# A minibinder for an abalone C-type lectin

The site on the Haliotis protein known as C-type lectin mannose-binding isoform-like posed a problem of mixed chemistry. A proline, a phenylalanine and a valine offered nonpolar surface across a helix and nearby loops, but they lay among glutamates, arginines and a lysine. A binder had to cover that surface without cutting the charged groups off from water or a partner.

Target sequence: MFGLHWTNMASMTLGFLYASIVIASVTADCLNGWTQYASSCYRLFRNDKNTWPEAGFECEKHGAYLVSIETQQESVDMHALVEELNLGDLDKVWIGLSDVREEGVWVWESTRQNATFFDWAPSEPNQKDTVQQDCVILYGKQHLQWADDRCEYKYEYICESPVNTAPALVG

Starting minibinder, 75 residues: MKKEYTLEDFLRLREEVEKMSQEELEEEKKELLEFLKDDKNIYNILKEQEDPKEAVQLAVHYYKFWVYPRELKKQ

Co-folded model of the target and the binder:
Amino acid sequence: MFGLHWTNMASMTLGFLYASIVIASVTADCLNGWTQYASSCYRLFRNDKNTWPEAGFECEKHGAYLVSIETQQESVDMHALVEELNLGDLDKVWIGLSDVREEGVWVWESTRQNATFFDWAPSEPNQKDTVQQDCVILYGKQHLQWADDRCEYKYEYICESPVNTAPALVG
Amino acid sequence: MKKEYTLEDFLRLREEVEKMSQEELEEEKKELLEFLKDDKNIYNILKEQEDPKEAVQLAVHYYKFWVYPRELKKQ
Repeated sequence: MFGLHWTNMASMTLGFLYASIVIASVTADCLNGWTQYASSCYRLFRNDKNTWPEAGFECEKHGAYLVSIETQQESVDMHALVEELNLGDLDKVWIGLSDVREEGVWVWESTRQNATFFDWAPSEPNQKDTVQQDCVILYGKQHLQWADDRCEYKYEYICESPVNTAPALVG
Repeated sequence: MKKEYTLEDFLRLREEVEKMSQEELEEEKKELLEFLKDDKNIYNILKEQEDPKEAVQLAVHYYKFWVYPRELKKQ
């Protein structure tokens, strides 16, 4: 009986430590419905088409922002996100890039930084267009490369939030 | 119209919009439309928004004024 008592105490201690580690790991993950790539959580809103300003506001209600695609790897990750959700012939998806403040100066909504990485589709952006096209989409017919479009059009959109600040209940 | 919106005005609106009456929201929407009348990216979207609270909230979000350099705040 004495050896069994020691064995049980040791087993309880190891189980307690294991459970603590698992709990800590879960708190580092993205919330349900959000997909993690590197240090960010992403969500494509498929059933909620909005204008560019309205889409940005919907992301804000989730404690997030319209996606900022600042690297080639992040662009690859966004293509995977859109393709894995099986949108078929993907139409147009809003991202967080615009020149609404100053024509020709492309700025990310979330950081207010000028973009330095671009993935424009051929002949985009259209600088000769007299119609104001100041907001940016992933364009399915152009392999999810970027195009400028009218901010008042309603499309699906991608929200982003940092992993350590996963979308909160308060927007 | 002479209403000018500063960064502080938009920050105040963000804090106050949930407490404003319908009449206050209707008036604020009118002032925002006059202020944004030359911004073709938002004007029609804002004008056609029938809910004045949503219109005010959307205008505040669109302006994105809370992301300023922190060093300027300390000067």

All structures and binding outcomes here were computed predictions about the interface, with no experiment behind them. Each design was made from the best design so far and compared with it.

## Helix 3 and the neighboring Y63

The first change, I42V, shortened an isoleucine on binder helix 3 that rested against target P53. The design was predicted to bind far worse and could not be placed reliably on the target. Valine is only one carbon smaller, which suggested a closely fitted position.

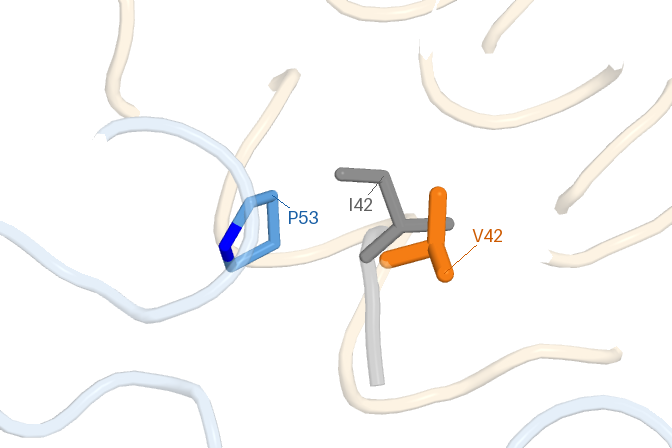
I42V is overlaid on the earlier pose beside target P53, with the old side chain gray, the new one orange and the target blue. Each close-up shows one of several predicted models, with close polar atoms joined by dashes; a bond that most other predictions lack is treated as absent in the text.

K40G removed a helix 3 side chain that grazed target Q132, while Y63D replaced a helix 4 tyrosine with no lasting target contact. The pair underperformed badly in silico, leaving the binding geometry uncertain. The old contacts did not explain this, though either change could have destabilized the binder's own helices.

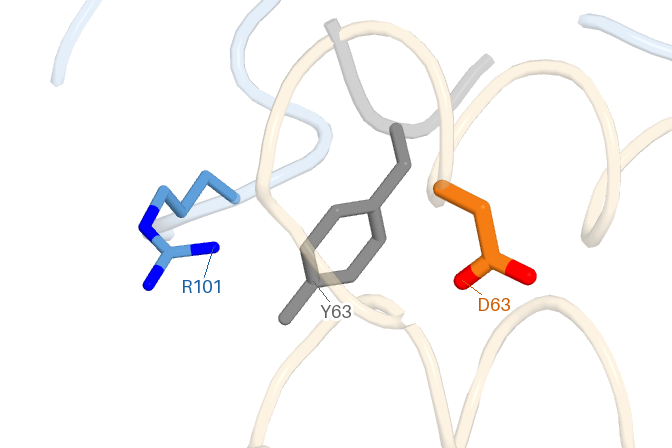
Y63D is shown with target R101.

N41S and I42F altered adjacent positions on helix 3. Binder N41 had touched target V100 and C151 and hydrogen-bonded to D134, while binder I42 had met target P53. Predicted affinity was lower, and no dependable complex emerged. Serine's shorter reach or phenylalanine's bulk could have been responsible.

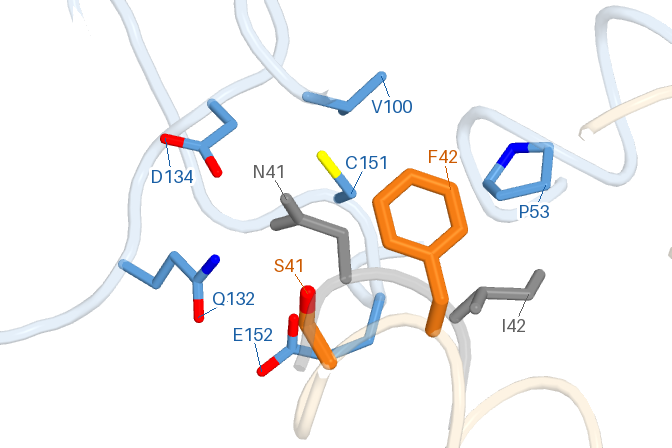
N41S and I42F are overlaid on the earlier pose among target P53, V100, D134 and C151.

I42L kept the size of the side chain facing target P53 but moved its branch point. This was predicted to diminish binding, and the binder's placement was unresolved. Together with the valine result, it implied that nonpolar character alone was insufficient and that isoleucine's shape mattered.

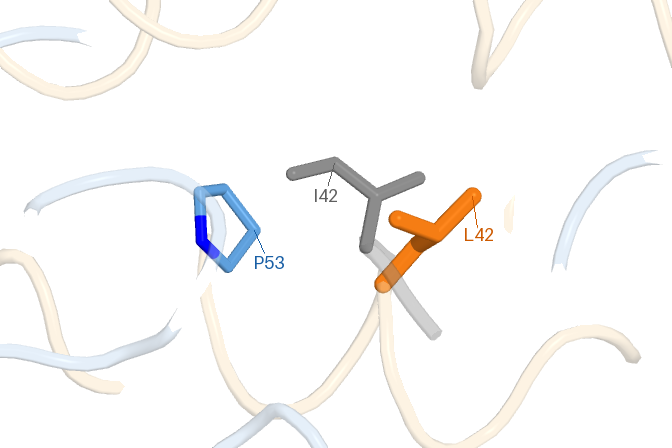
I42L appears beside target P53.

The next design paired K40S, at the lysine that brushed target Q132, with Y63D, at the tyrosine that lacked a steady target partner. It was far inferior by the score and gave no trustworthy pose. Y63D, shared with the glycine version, was a natural suspect, but both designs also removed the lysine, so the cause remained open.

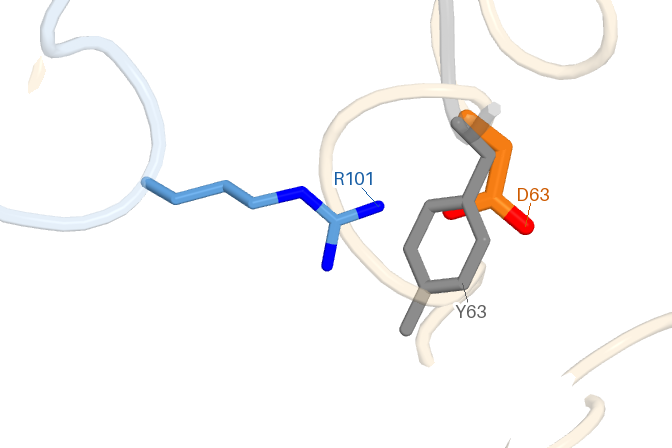
The Y63D change is drawn with target R101.

## Helix 4 along the target helix and loops

Binder Q57 lay against target F57, and Q57F put an aromatic ring in its place. The design underperformed in silico, with no well-defined arrangement of the two chains. Aromatic rings can pair favorably, but a rigid ring may have fitted this space less well than flexible glutamine.

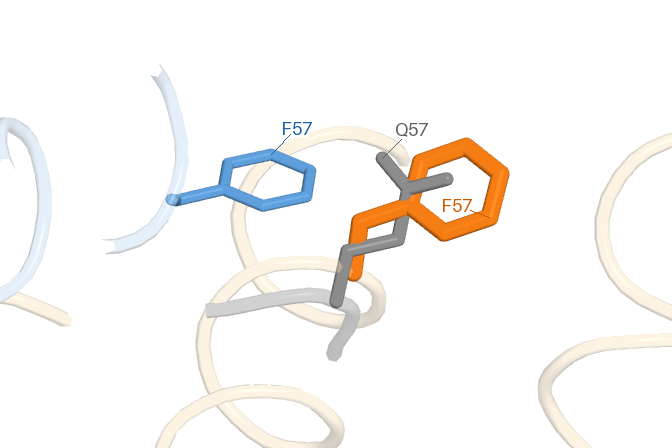
Binder change Q57F is shown beside target F57.

Farther along helix 4, F65Q replaced a phenylalanine that made no consistent target contact. The change was predicted to boost binding and was carried forward. Binder Q65 now touched target E109, and binder W66 gained contacts with target W52 and V100. A polar amide probably suited the charged surroundings better and may have let this end of the helix settle against the target.

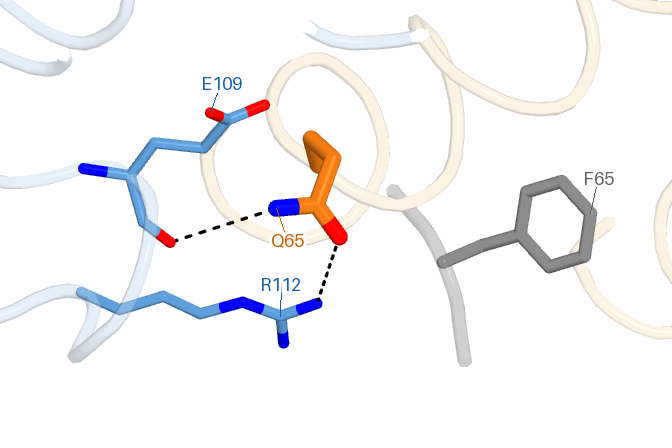
F65Q is shown with target E109 and R112, with the old binder overlaid on the new pose.

L58H and H61N changed the middle of helix 4. Binder L58 had covered target P53 and E54, while binder H61 had lain along target G56 and F57, hydrogen-bonding to the F57 backbone and to E60 and E109. Predicted affinity was much lower, and the complex could not be modelled with confidence. The pair plausibly sacrificed both nonpolar cover and hydrogen-bonding reach, though the two effects could not be separated.

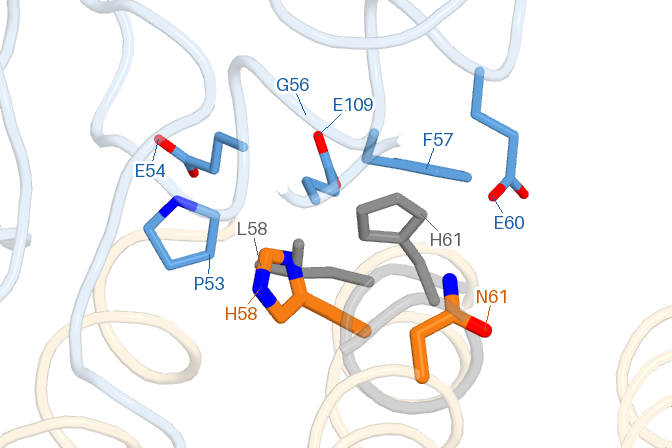
L58H and H61N are overlaid on the earlier pose with target P53, E54, G56, F57, E60 and E109.

H61Y exchanged the same histidine, with its hydrogen bonds to target F57, E60 and E109, for a larger ring. The design was about equal by the score and was not kept. Tyrosine preserved the packing and the bond to target E109, bonded to the backbone of G56 instead of F57, and lost the bond to E60. Binder L58 also reached target F57, so gains and losses may have balanced.

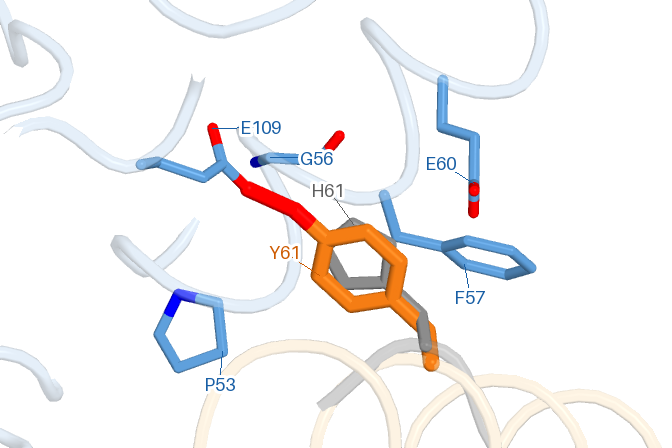
H61Y is shown among target P53, G56, F57, E60 and E109.

W66V greatly reduced a helix 4 side chain that contacted target W52, V100, R101 and E109. It outperformed the best design so far in silico and was retained alongside F65Q. Valine touched only target V100, but other binder residues joined in: the Q65 backbone hydrogen-bonded to target R101, P69 leaned on that arginine, and R70 bonded to the backbone of target V100. The bulky tryptophan had probably held its neighbors away from this loop.

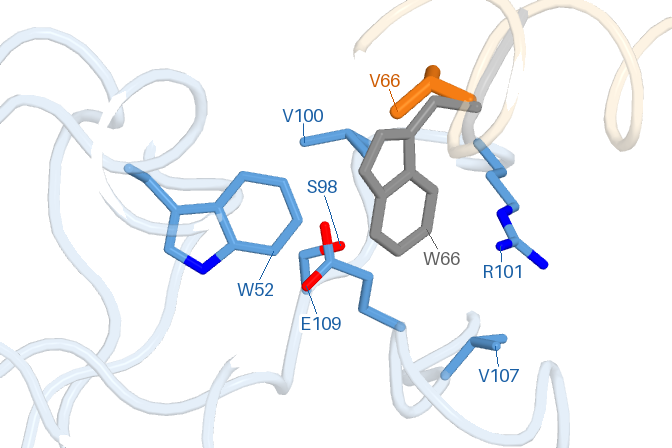
W66V is drawn with target W52, V100, R101 and E109.

## Helices 3 and 4 around the target proline

K40Q and N41I replaced the binder lysine that skimmed target Q132 and the asparagine that contacted target V100 and hydrogen-bonded to D134. Predicted binding was essentially unchanged, and neither change was kept. Binder Q40 remained marginal and I41 met target C151, while binder I42 drew back from target P53 and binder R70 lost a bond to the target R101 backbone. The new nonpolar contact may have offset these losses.

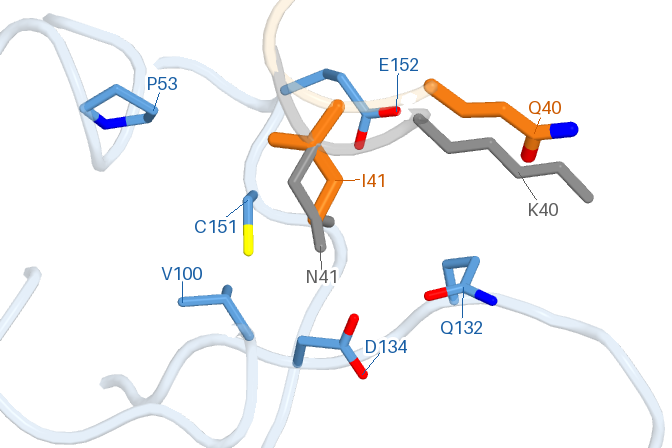
K40Q and N41I appear with target P53, V100, Q132, D134 and C151.

N41L was then combined with H61Y, replacing the asparagine bonded to target D134 and the histidine bonded to target F57, E60 and E109. This design was predicted to bind better, and both changes were carried forward. Binder L41 nestled against target P53, C151 and E152, and Y61 repeated its earlier contacts, although binder I42 and I45 eased away from target P53 and E152, respectively. Since H61Y alone had been neutral, leucine's fit seemed the likelier source of the gain, but N41L was never tested alone.

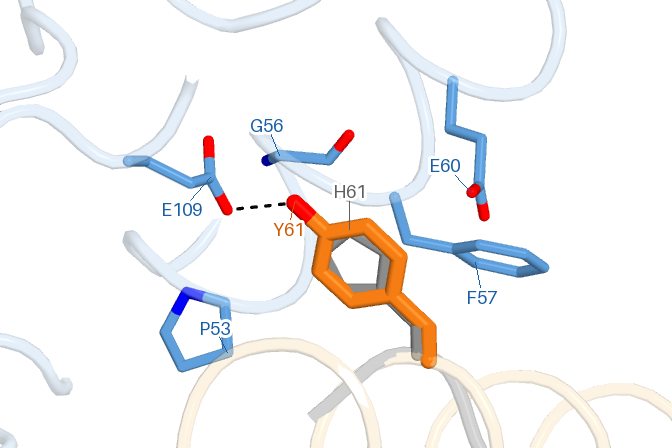
H61Y is drawn beside target P53, G56, F57, E60 and E109.

Y62R put a positive charge where a helix 4 tyrosine had rested on target P53. The design was far inferior by the score. Arginine only grazed target V100, and the binder shifted. Binder I42 and Q65 regained target P53 and E109, respectively, but binder V66 lost its packing and R70 its hydrogen bond at target V100. Aromatic rings sit well against proline, and that pairing may have helped fix the binder's position.

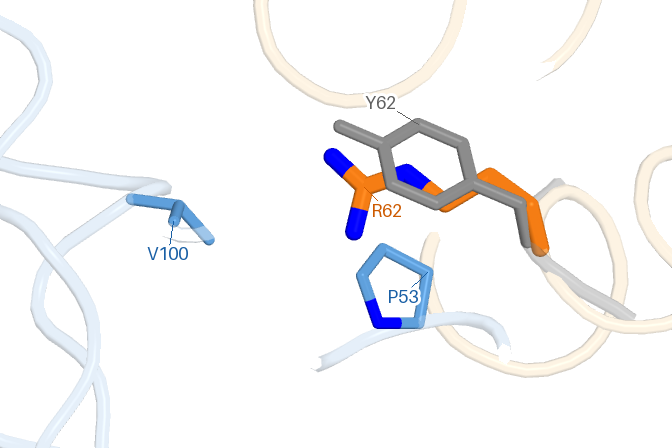
Y62R is shown with target P53 and V100.

I42F and Y62L changed two binder residues facing target P53, which the isoleucine now met only lightly and the tyrosine more fully. Predicted affinity was far lower. In a shifted pose, binder L62 still touched the proline, F42 reached target V100 and R14 formed a salt bridge with target E60. However, binder L41 left the proline and Y61 lost its bond to the target G56 backbone. Redistributing bulk apparently disturbed the fit, though neither change could be singled out.

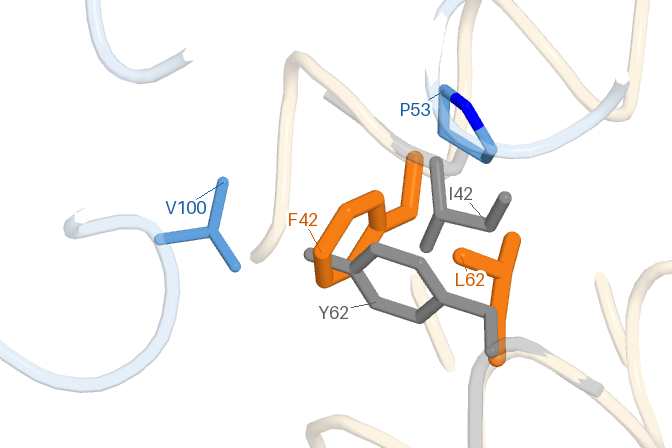
I42F and Y62L appear with target P53 and V100, with the old binder overlaid on the new pose.

I42M and Q57A made the binder side chain at the fringe of target P53 more flexible and trimmed the one against target F57. Together they were predicted to diminish binding sharply. Binder M42 contacted the proline and A57 still met the phenylalanine, so the contacts offered no clear explanation. Losing isoleucine's shape or glutamine's larger surface would each fit the earlier results.

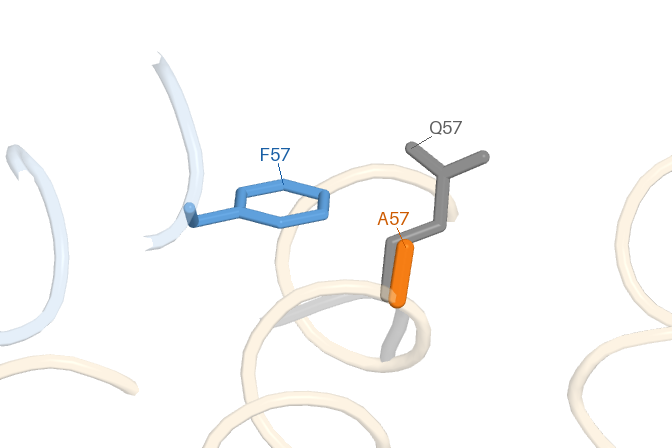
Binder change Q57A is drawn beside target F57.

## The margins of the interface

K53E reversed the charge of a helix 4 residue with no persistent target contact. Predicted affinity stayed about level, and lysine was retained. Glutamate found no steady partner either, so charge at this position probably mattered little.

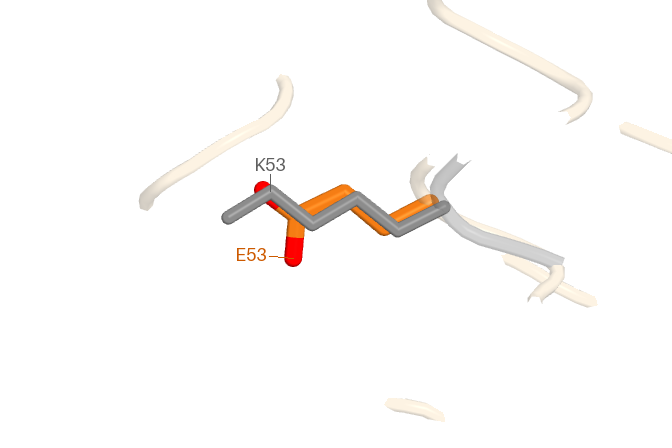
K53E is shown with no target residue close enough to draw.

L41K introduced a charge where the helix 3 leucine met target P53, C151 and E152. The design was predicted to bind much worse. Lysine turned toward target V100 and formed a salt bridge with D134. Binder I42 regained target P53, but binder Y61 lost its bond to the target G56 backbone and binder R70 its packing against target R101. The salt bridge apparently could not repay the loss of leucine's fit and these more distant contacts.

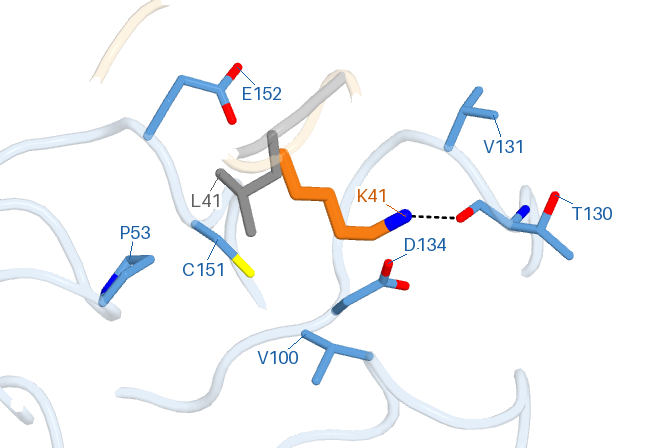
L41K is shown among target P53, V100, D134, C151 and E152.

## The whole interface

The best design overall carried N41L, H61Y, F65Q and W66V, and it was predicted to bind far better than the start, with a confidently modelled interface.

Final sequence: MKKEYTLEDFLRLREEVEKMSQEELEEEKKELLEFLKDDKLIYNILKEQEDPKEAVQLAVYYYKQVVYPRELKKQ

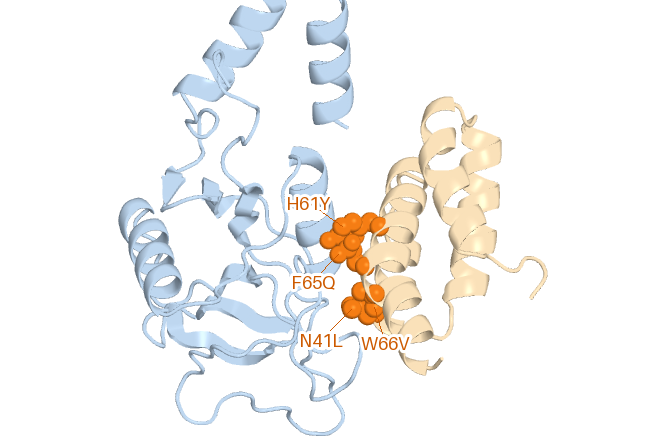
The final complex is shown with the target pale blue, the binder pale orange and the side chains that differ from the start as orange spheres.

Around target P53, the predictions favored a close-fitting, largely nonpolar group of binder residues: L41, I45 and aromatic Y62. They also favored isoleucine at binder position 42 despite its light contact, since every design that replaced it underperformed. Binder Q57, L58 and Y61 covered target F57, and position 61 accepted either histidine or tyrosine, both rings able to hydrogen-bond.

Toward the target's V100 and R101 loop, the predictions favored polar glutamine at binder position 65 and compact valine at 66, with P69 and R70 also engaging the loop. Binder E54, K64 and K73 formed salt bridges with target K61, E60 and E102, respectively, although none was tested and binder E54 also lay near the like charge of target E58.

The predictions argued against lysine at binder position 41, arginine at 62, and bulky aromatics at 57, 65 and 66. They also gave reason for caution about changing binder K40 and Y63 together, even though neither had much contact with the target.